Interviewer: The target is an HPr family phosphocarrier protein from unclassified Oscillospiraceae, possibly just one domain of it: MEMKIRLATVQDAAMFVTKMENIAGDADLKLGSRTVDAKSLIGVLQLGVGQETVLDIHSDQEGERMKDVLKAYIV

The starting binder is an antibody Fv: VH: QVQLQETGGGLVQPGGSMKISCVTSGFTSELSLISWVRQSPGKGLEWVAEIGNPSIVRTTYYAPSVKGRFTVSRDDSQNMVYLQMNNLRAEDTGIYYCAQSDLRRPAFDYWGQGTTVTVSS VL: DIVLTQTPLTLPVSPGQRATISCRASQSLLRAGDNLLNWYQQKPGQPPKLLVHAASNLASGVPARFSGSGSGTDFTLTIHPVEPEDFATYYCQQTVSYPYTFGGGTKLEIK

The two are predicted to dock like this:
């Protein structure tokens, strides 16, 4: 399941990664051709603070479960 | 044990400049953040500025009341964080604390004892 | 900026009683499922000490007689029973957005 998200501040990125650590399975954050593990705070900070990015939650069930939690970031 | 100690406070005239320092020691992580927080009888506690590990967090943050006048910086080789304060005003008077938080838990777990800055003619 | 209003300004209590301190925010402190409100204790001549983070989580080493609660804009710090060492000033703080802001403080006094 893919969503467009923006993490406006470093604090948003940190809270986002904390939420991603609670999902089952893999999730990736993408900017153009660059992909980082959405569960890696260092990776996420280097990729997408202030940028529109694509979150890919590999499990559609986990993606649906997380939509309301991630609503603050969805663009 | 994380320990923080401020130095460099004192008396300064309005319009003057002062640099205060925070010595950090003990365990810190690459996710650690240092803030300056000041306290005065008239304004209570006021967050001033924040700096993180520059290899991970490239942005510094400032309160509107000090933006453009104050600069936070760090020297990791000396375990020092600095606050350069320019164009000082009477309302900048107070006790200045450095405090440590973590990027994942934005709460100030560790505080120094504070250094007093007095802006008076 | 998010304004935090603490009530009461001064709270006289006797040891053994319950103290209840309120913090009201001008905007919701709920962000992505977390209430980003912290509580600090400060005694004269000392820096603040963290008691509670994220509204309800006790910091390490803080006695169980302290508890935090609330969500959105209304938050409470409760001390029960109040002990002699608890007479101090208490501050709430939000970390939802920059600039981080503090409440004006509540002084807990012996009745």
């Amino acid at each position: 399941m893919e969503m467009k998200i923006r993490l406006a501040t470093v604090q948003d990125a940190a809270m986002f990664v904390t939420k991603m650590e609670n999902i089952a399975g893999d999730a990736d954050l993408k900017l153009g051709s660059r992909t980082v593990d959405a569960k890696s705070l260092i990776g996420v900070l280097q990729l997408g603070v202030g940028q529109e990015t694509v979150l890919d939650i590999h499990s559609d069930q986990e993606g649906e479960r997380m939509k309301d939690v991630l609503k603050a970031y969805i663009v | 044990q994380v320990q923080l100690q401020e130095t460099g406070g004192g008396l300064v005239q309005p319009g003057g400049s002062m640099k205060i320092s925070c010595v950090t020691s003990g365990f810190t992580s690459e996710l650690s953040l240092i803030s300056w927080v000041r306290q005065s009888p008239g304004k209570g506690l006021e967050w001033v500025a924040e700096i993180g590990n520059p290899s991970i967090v490239r942005t510094t943050y400032y309160a509107p009341s000090v933006k453009g006048r104050f600069t936070v910086s760090r020297d990791d080789s000396q375990n020092m964080v600095y606050l350069q304060m320019n164009n000082l005003r009477a309302e900048d008077t107070g006790i200045y604390y450095c405090a440590q938080s973590d990027l994942r838990r934005p709460a100030f777990d560790y505080w120094g004892q504070g250094t007093t800055v007095t802006v008076s003619s | 900026d998010i304004v935090l209003t603490q009530t009461p300004l001064t709270l006289p209590v006797s040891p053994g009683q319950r103290a209840t301190i309120s913090c009201r925010a001008s905007q919701s402190l709920l962000r992505a499922g977390d209430n980003l409100l912290n509580w600090y204790q400060q005694k004269p001549g000392q820096p603040p000490k963290l008691l509670v983070h994220a509204a309800s989580n006790l910091a390490s080493g803080v006695p169980a007689r302290f508890s935090g609660s609330g969500s959105g804009t209304d938050f409470t710090l409760t001390i029960h029973p109040v002990e002699p060492e608890d007479f101090a000033t208490y501050y709430c703080q939000q970390t939802v957005s920059y600039p981080y802001t503090f409440g004006g403080g509540t002084k807990l006094e012996i009745k």

How does it sit?

Designer: Structures and binding effects here are all computed, with no experimental measurements. Numbering is sequential along each chain; H: and L: mark the antibody's heavy and light chains, and target residues have no prefix.

The Fv covers a largely helical face. H:L31 rests against L41, H:L103 meets V10 and A14, and H:R104 touches L41 while forming a salt bridge with E21. In CDR-L1, L:R31 pairs with D12 and L:D34 with K19. The L:A32 backbone hydrogen-bonds to K19, and that of L:T95 to Q11.

Interviewer: What happens with H:I56K and H:L103E together?

Designer: H:I56 grazes I42 and L45, while H:L103 covers V10 and A14. This candidate is predicted to bind far worse, with no reliable placement on the target. Both mutations bring charge to nonpolar surface, which probably costs desolvation energy, but their effects cannot be separated.

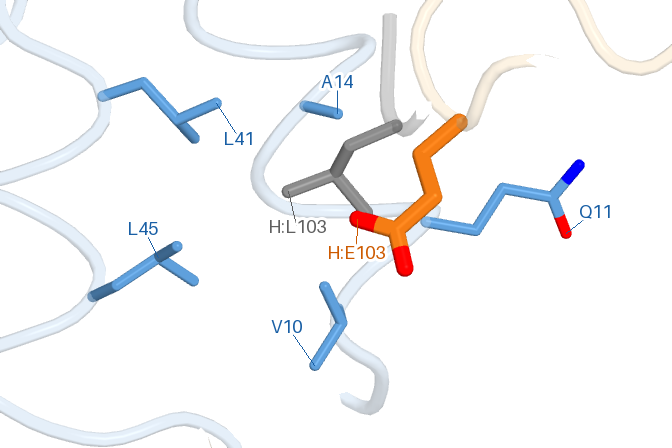
H:L103E near V10, A14 and L41, with the old side chain gray, the new one orange and target residues blue. The close-ups each come from a single predicted structure, whose polar contacts are dashed; some don't hold up in repeat predictions, and the text doesn't count them.

Interviewer: And H:L31F with L:N57T and L:V96F?

Designer: H:L31 contacts L41, L:V96 brushes Q11, and L:N57 has no regular partner. Predicted affinity is about unchanged. H:F31 reaches I42 as well as L41, and the light-chain mutations add no contacts. H:R104 loses its bridge to E21, perhaps cancelling any benefit.

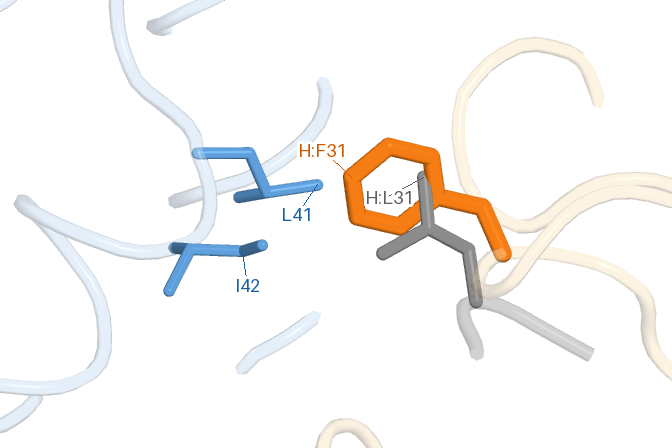
H:L31F beside L41 and I42.

Interviewer: L:R31Q replaces the arginine paired with D12. How does it fare?

Designer: It performs about equally in silico. The glutamine hydrogen-bonds to D12 and touches Y73, with small contact changes nearby, so a positive charge seems dispensable here. The start remains the working design.

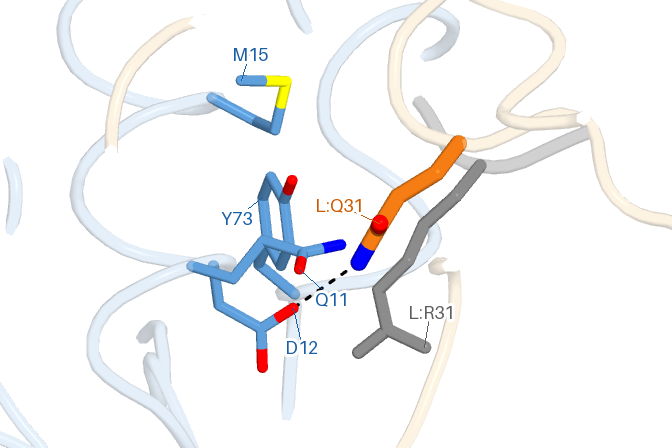
L:R31Q with D12, M15 and Y73.

Interviewer: What about H:S55V and L:L36F?

Designer: H:S55 makes no lasting contact, and L:L36 lies against M15. The calculation shows no real preference. The valine finds no partner, and although L:F36 touches Q11 as well as M15, that is apparently too little to matter.

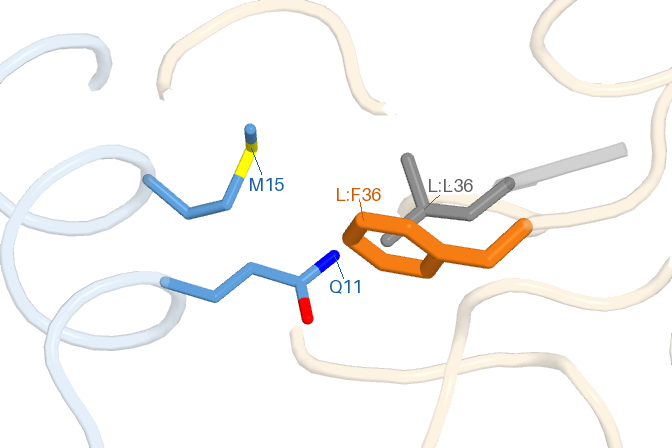
L:L36F next to Q11 and M15.

Interviewer: Suppose H:L31F is combined with H:R104K.

Designer: Both original residues touch L41, and the arginine also pairs with E21. This candidate outperforms the start in silico and becomes the working design. H:F31 spans L41 and I42, while H:K104 keeps L41 and the E21 bridge and adds T18. H:L103 slips off A14, and L:L36 loosens from M15. Wider hydrophobic coverage with the bridge intact may explain the result, though neither mutation is isolated.

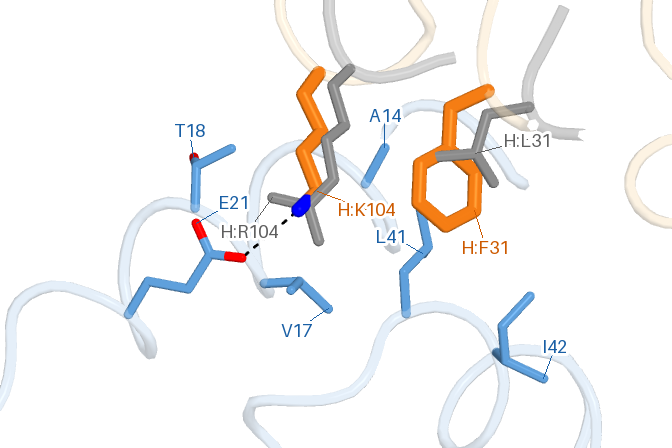
H:R104K and H:L31F with T18, E21, L41 and I42.

Interviewer: What does L:L36Y do on that background?

Designer: The leucine now only skims Q11 and M15. Predicted affinity increases sharply, so the tyrosine is carried forward. It settles against Q11, and the H:L103 backbone gains a hydrogen bond to that same residue. A ring with a polar tip may help position the glutamine, although no bond from the hydroxyl itself is evident.

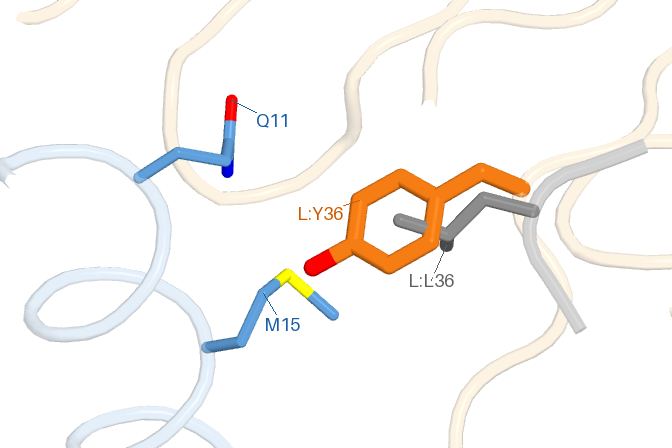
L:L36Y beside Q11 and M15.

Interviewer: How about H:D102H, L:R31Y and L:G33Y?

Designer: Of the old residues, only L:R31 has a steady partner, D12. The combination is favored by the calculation, and all three mutations enter the working design. L:Y31 lies against D12 and hydrogen-bonds to it, L:Y33 reaches D68 and V69, and H:H102 stays off the target. L:D34 loosens from M15 and L:Y36 from Q11. The broader footprint plausibly helps, but the credit belongs to the set.

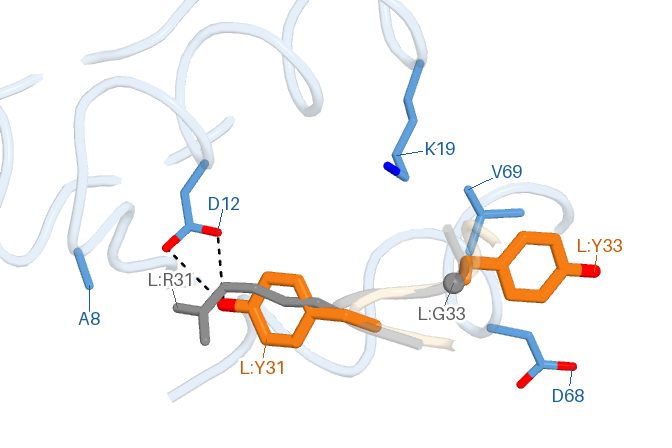
L:R31Y and L:G33Y with D12, D68 and V69.

Interviewer: And H:R105K with L:L30E?

Designer: Neither original residue touches the target consistently. Predicted affinity decreases. The replacements make no steady contacts either, so the interface does not explain it; altered loop shape or overall charge is possible.

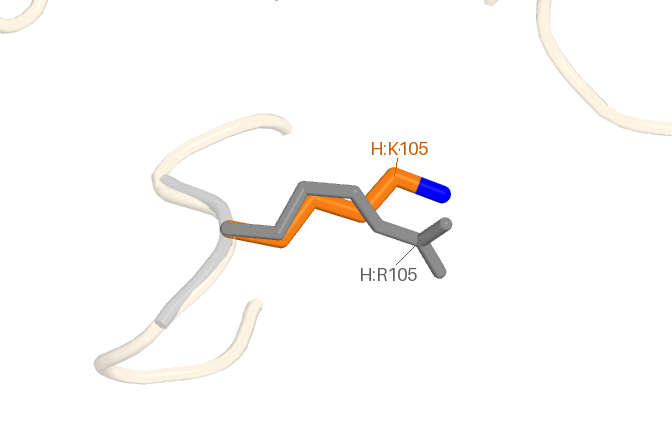
H:R105K, with no target residue close enough to be drawn.

Interviewer: What comes of L:D34W?

Designer: The aspartate forms the salt bridge with K19. Replacing it brings a large predicted loss, and no dependable bound arrangement emerges. Tryptophan cannot supply the complementary charge, and its bulk may also crowd the loop.

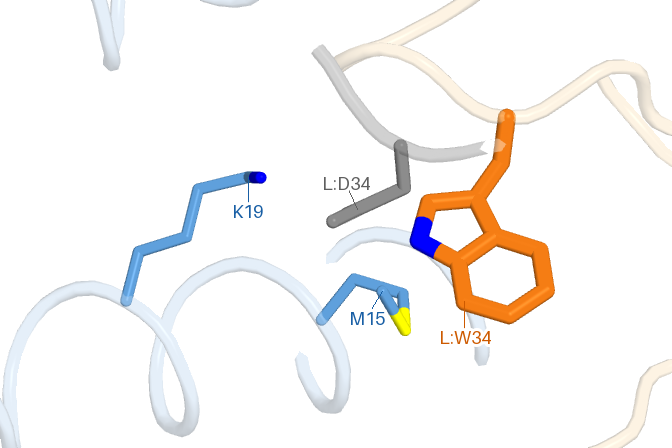
L:D34W near M15 and K19.

Interviewer: Take H:K104A, L:D34P and L:Y36F together.

Designer: H:K104 touches T18 and L41 and pairs with E21, L:D34 pairs with K19, and L:Y36 grazes M15. The candidate underperforms badly in silico, and its position on the target is uncertain. Removing the charges that meet E21 and K19 is a likely cause, and proline may distort CDR-L1. The tyrosine hydroxyl cannot be judged from this combination.

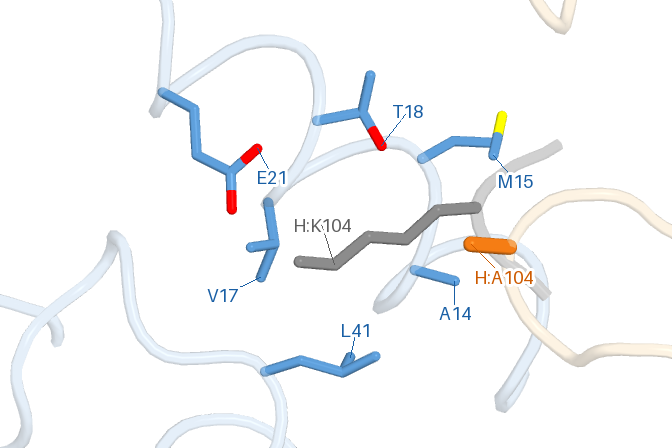
H:K104A with T18, E21 and L41.

Interviewer: What if H:K104R and L:Y33G restore those starting residues?

Designer: The lysine meets T18, L41 and E21, and the tyrosine covers D68 and V69. This pair is strongly disfavored by the calculation. Arginine keeps the lysine's partners, adding A14 and a hydrogen bond to T18, whereas glycine loses hold of the target. That points toward the missing tyrosine, though a cost from arginine cannot be excluded.

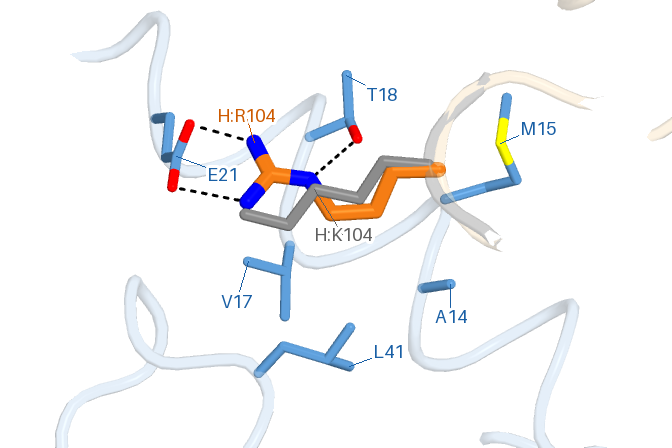
H:K104R among A14, T18, E21 and L41.

Interviewer: How does L:A32Y fare?

Designer: The alanine sits against Y73, with its backbone hydrogen-bonded to K19. The mutant is predicted to bind much worse and has no trustworthy docked structure. There is probably too little room for a ring where the backbone approaches the target so closely.

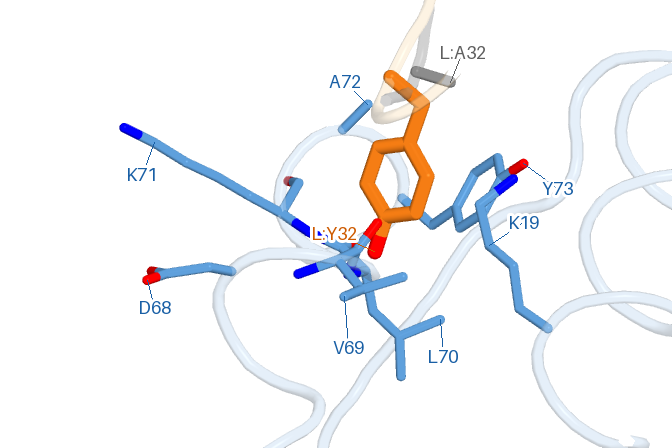
L:A32Y laid onto the earlier design's pose, near K19, V69, A72 and Y73.

Interviewer: And H:I56V?

Designer: In the working design, the isoleucine rests against L45. Predicted affinity stays roughly level. Valine only skims V10 and L45, suggesting that this position tolerates a slightly smaller aliphatic group. The isoleucine stays.

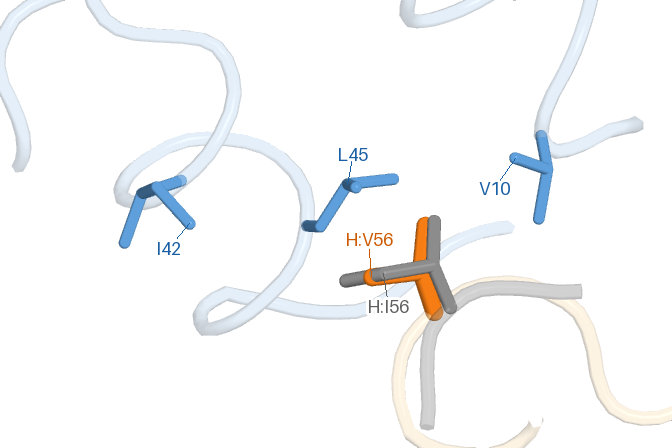
H:I56V with V10, I42 and L45.

Interviewer: What is the effect of L:Y31K?

Designer: The tyrosine lies along D12 and hydrogen-bonds to it. Predicted affinity decreases steeply. Lysine does form a salt bridge with D12 and touches A72 and Y73. Yet despite some new light-chain contacts, the heavy chain loses the H:L103 bond to Q11, the H:K104 contact with T18 and the H:E30 contact with I42. Since arginine and glutamine are comparable in the starting design, the fit of the whole interface probably matters more than charge here.

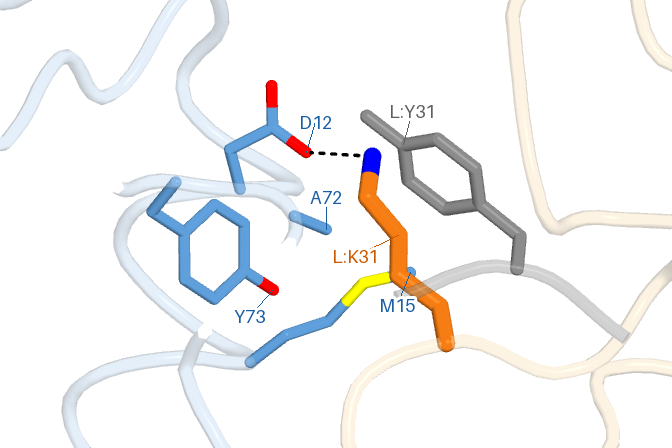
L:Y31K with D12, A72 and Y73.

Interviewer: What about H:I56W?

Designer: It replaces the isoleucine against L45, and the candidate underperforms by a wide margin in silico. Tryptophan touches V10 and L45, H:Y61 engages V10, and H:F31 reaches L45. However, the hydrogen bonds from H:L103 to Q11 and L:Y31 to D12 disappear, as does the H:K104 contact with T18. The large ring seems to win local contacts by unseating the rest of the Fv.

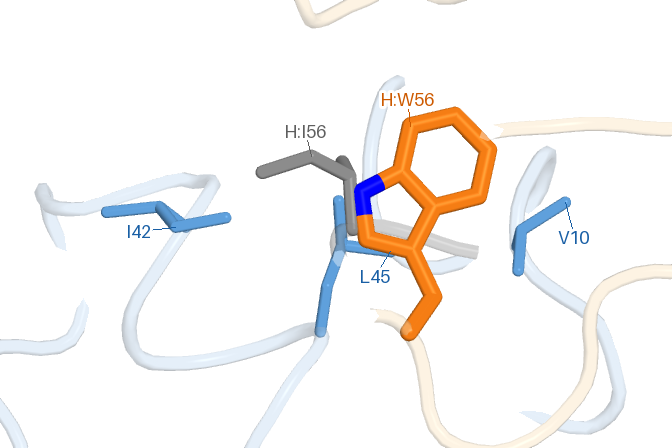
H:I56W near V10, I42 and L45, with the old binder laid onto the new pose.

Interviewer: And H:L103F?

Designer: The leucine touches V10, and its backbone bonds to Q11. The calculation heavily disfavors the mutation and yields no convincing complex. Phenylalanine is also hydrophobic, so size or shape is the likelier problem.

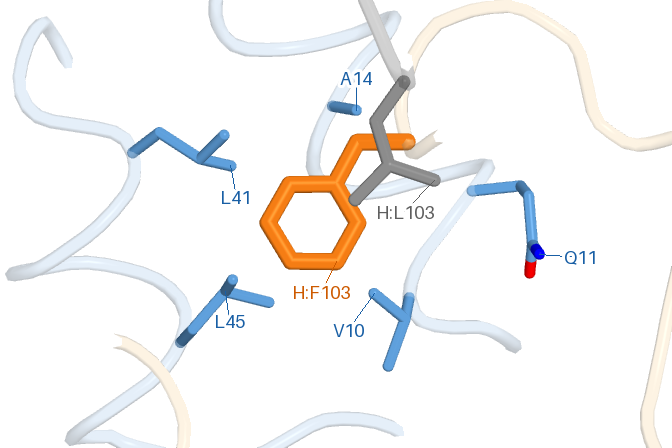
H:L103F among V10, Q11, A14 and L41.

Interviewer: How do H:P106A and L:Y36H do together?

Designer: Both original residues just brush M15. There is a large predicted loss, with the binding geometry left unresolved. Such light contacts do not explain it. Proline may hold CDR-H3 in shape and tyrosine may support the neighboring loops, but either mutation could be responsible.

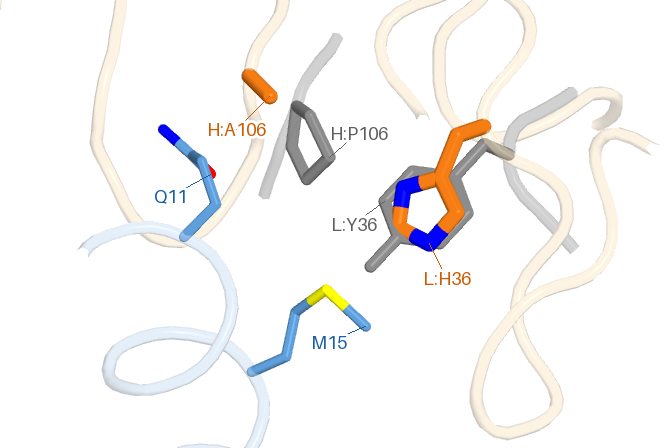
L:Y36H and H:P106A near Q11 and M15.

Interviewer: What happens when H:I56W is paired with L:Y36W?

Designer: The isoleucine contacts L45, and the tyrosine skims M15. The pair is predicted to bind worse than the working design, though the drop is smaller than with H:I56W alone. The Fv shifts, with H:W56 touching V10, I42, L45 and Q46, and L:W36 lying against M15. The H:L103 bond to Q11 and the H:K104 contact with T18 are again lost. The second tryptophan may partly compensate in this altered pose.

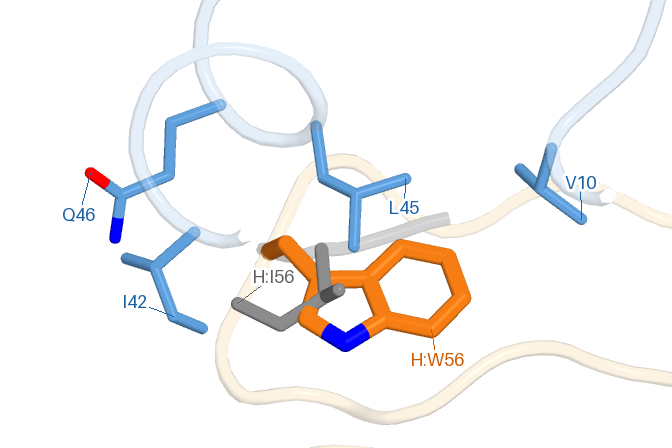
H:I56W with V10, I42, L45 and Q46, the old binder laid onto the new pose.

Interviewer: Which design comes out best overall?

Designer: The one carrying H:L31F, H:D102H, H:R104K, L:R31Y, L:G33Y and L:L36Y. It has a confidently modelled interface and is predicted to bind far better than the start: VH: QVQLQETGGGLVQPGGSMKISCVTSGFTSEFSLISWVRQSPGKGLEWVAEIGNPSIVRTTYYAPSVKGRFTVSRDDSQNMVYLQMNNLRAEDTGIYYCAQSHLKRPAFDYWGQGTTVTVSS VL: DIVLTQTPLTLPVSPGQRATISCRASQSLLYAYDNYLNWYQQKPGQPPKLLVHAASNLASGVPARFSGSGSGTDFTLTIHPVEPEDFATYYCQQTVSYPYTFGGGTKLEIK

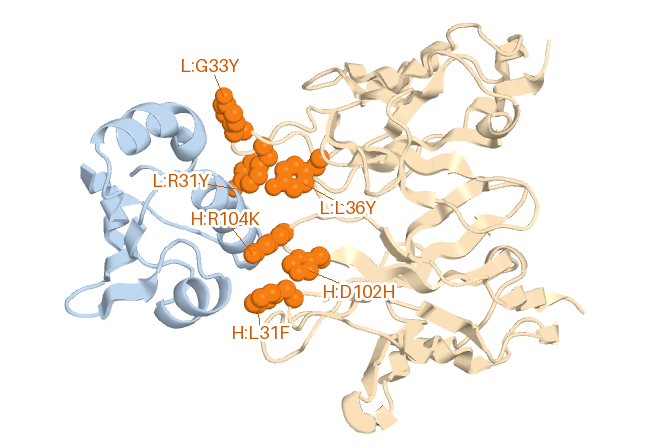
The final complex, with the target pale blue, the binder pale orange and side chains that differ from the start as orange spheres.

Interviewer: So what does this target want from a binder?

Designer: The predictions favor well-fitted hydrophobic groups over V10, L41, I42 and L45: phenylalanine at H:31, leucine at H:103, and isoleucine or valine at H:56. They favor complementary charges alongside, with H:K104 meeting E21 and L:D34 meeting K19.

In CDR-L1, the preferred arrangement has tyrosine at L:31 hydrogen-bonding to D12, a small alanine at L:32 whose backbone reaches K19, and tyrosine at L:33 over D68 and V69. Tyrosine at L:36 gives the clearest single predicted gain, possibly by supporting the bond between Q11 and the H:L103 backbone, even though it ends up with little direct contact.

The calculations argue against charging the hydrophobic patch, removing the partners of E21 and K19, or placing large rings at H:56, H:103, L:32 or L:34. They also discourage a new salt bridge or extra local contact that comes at the expense of the fit around Q11, D12 and T18.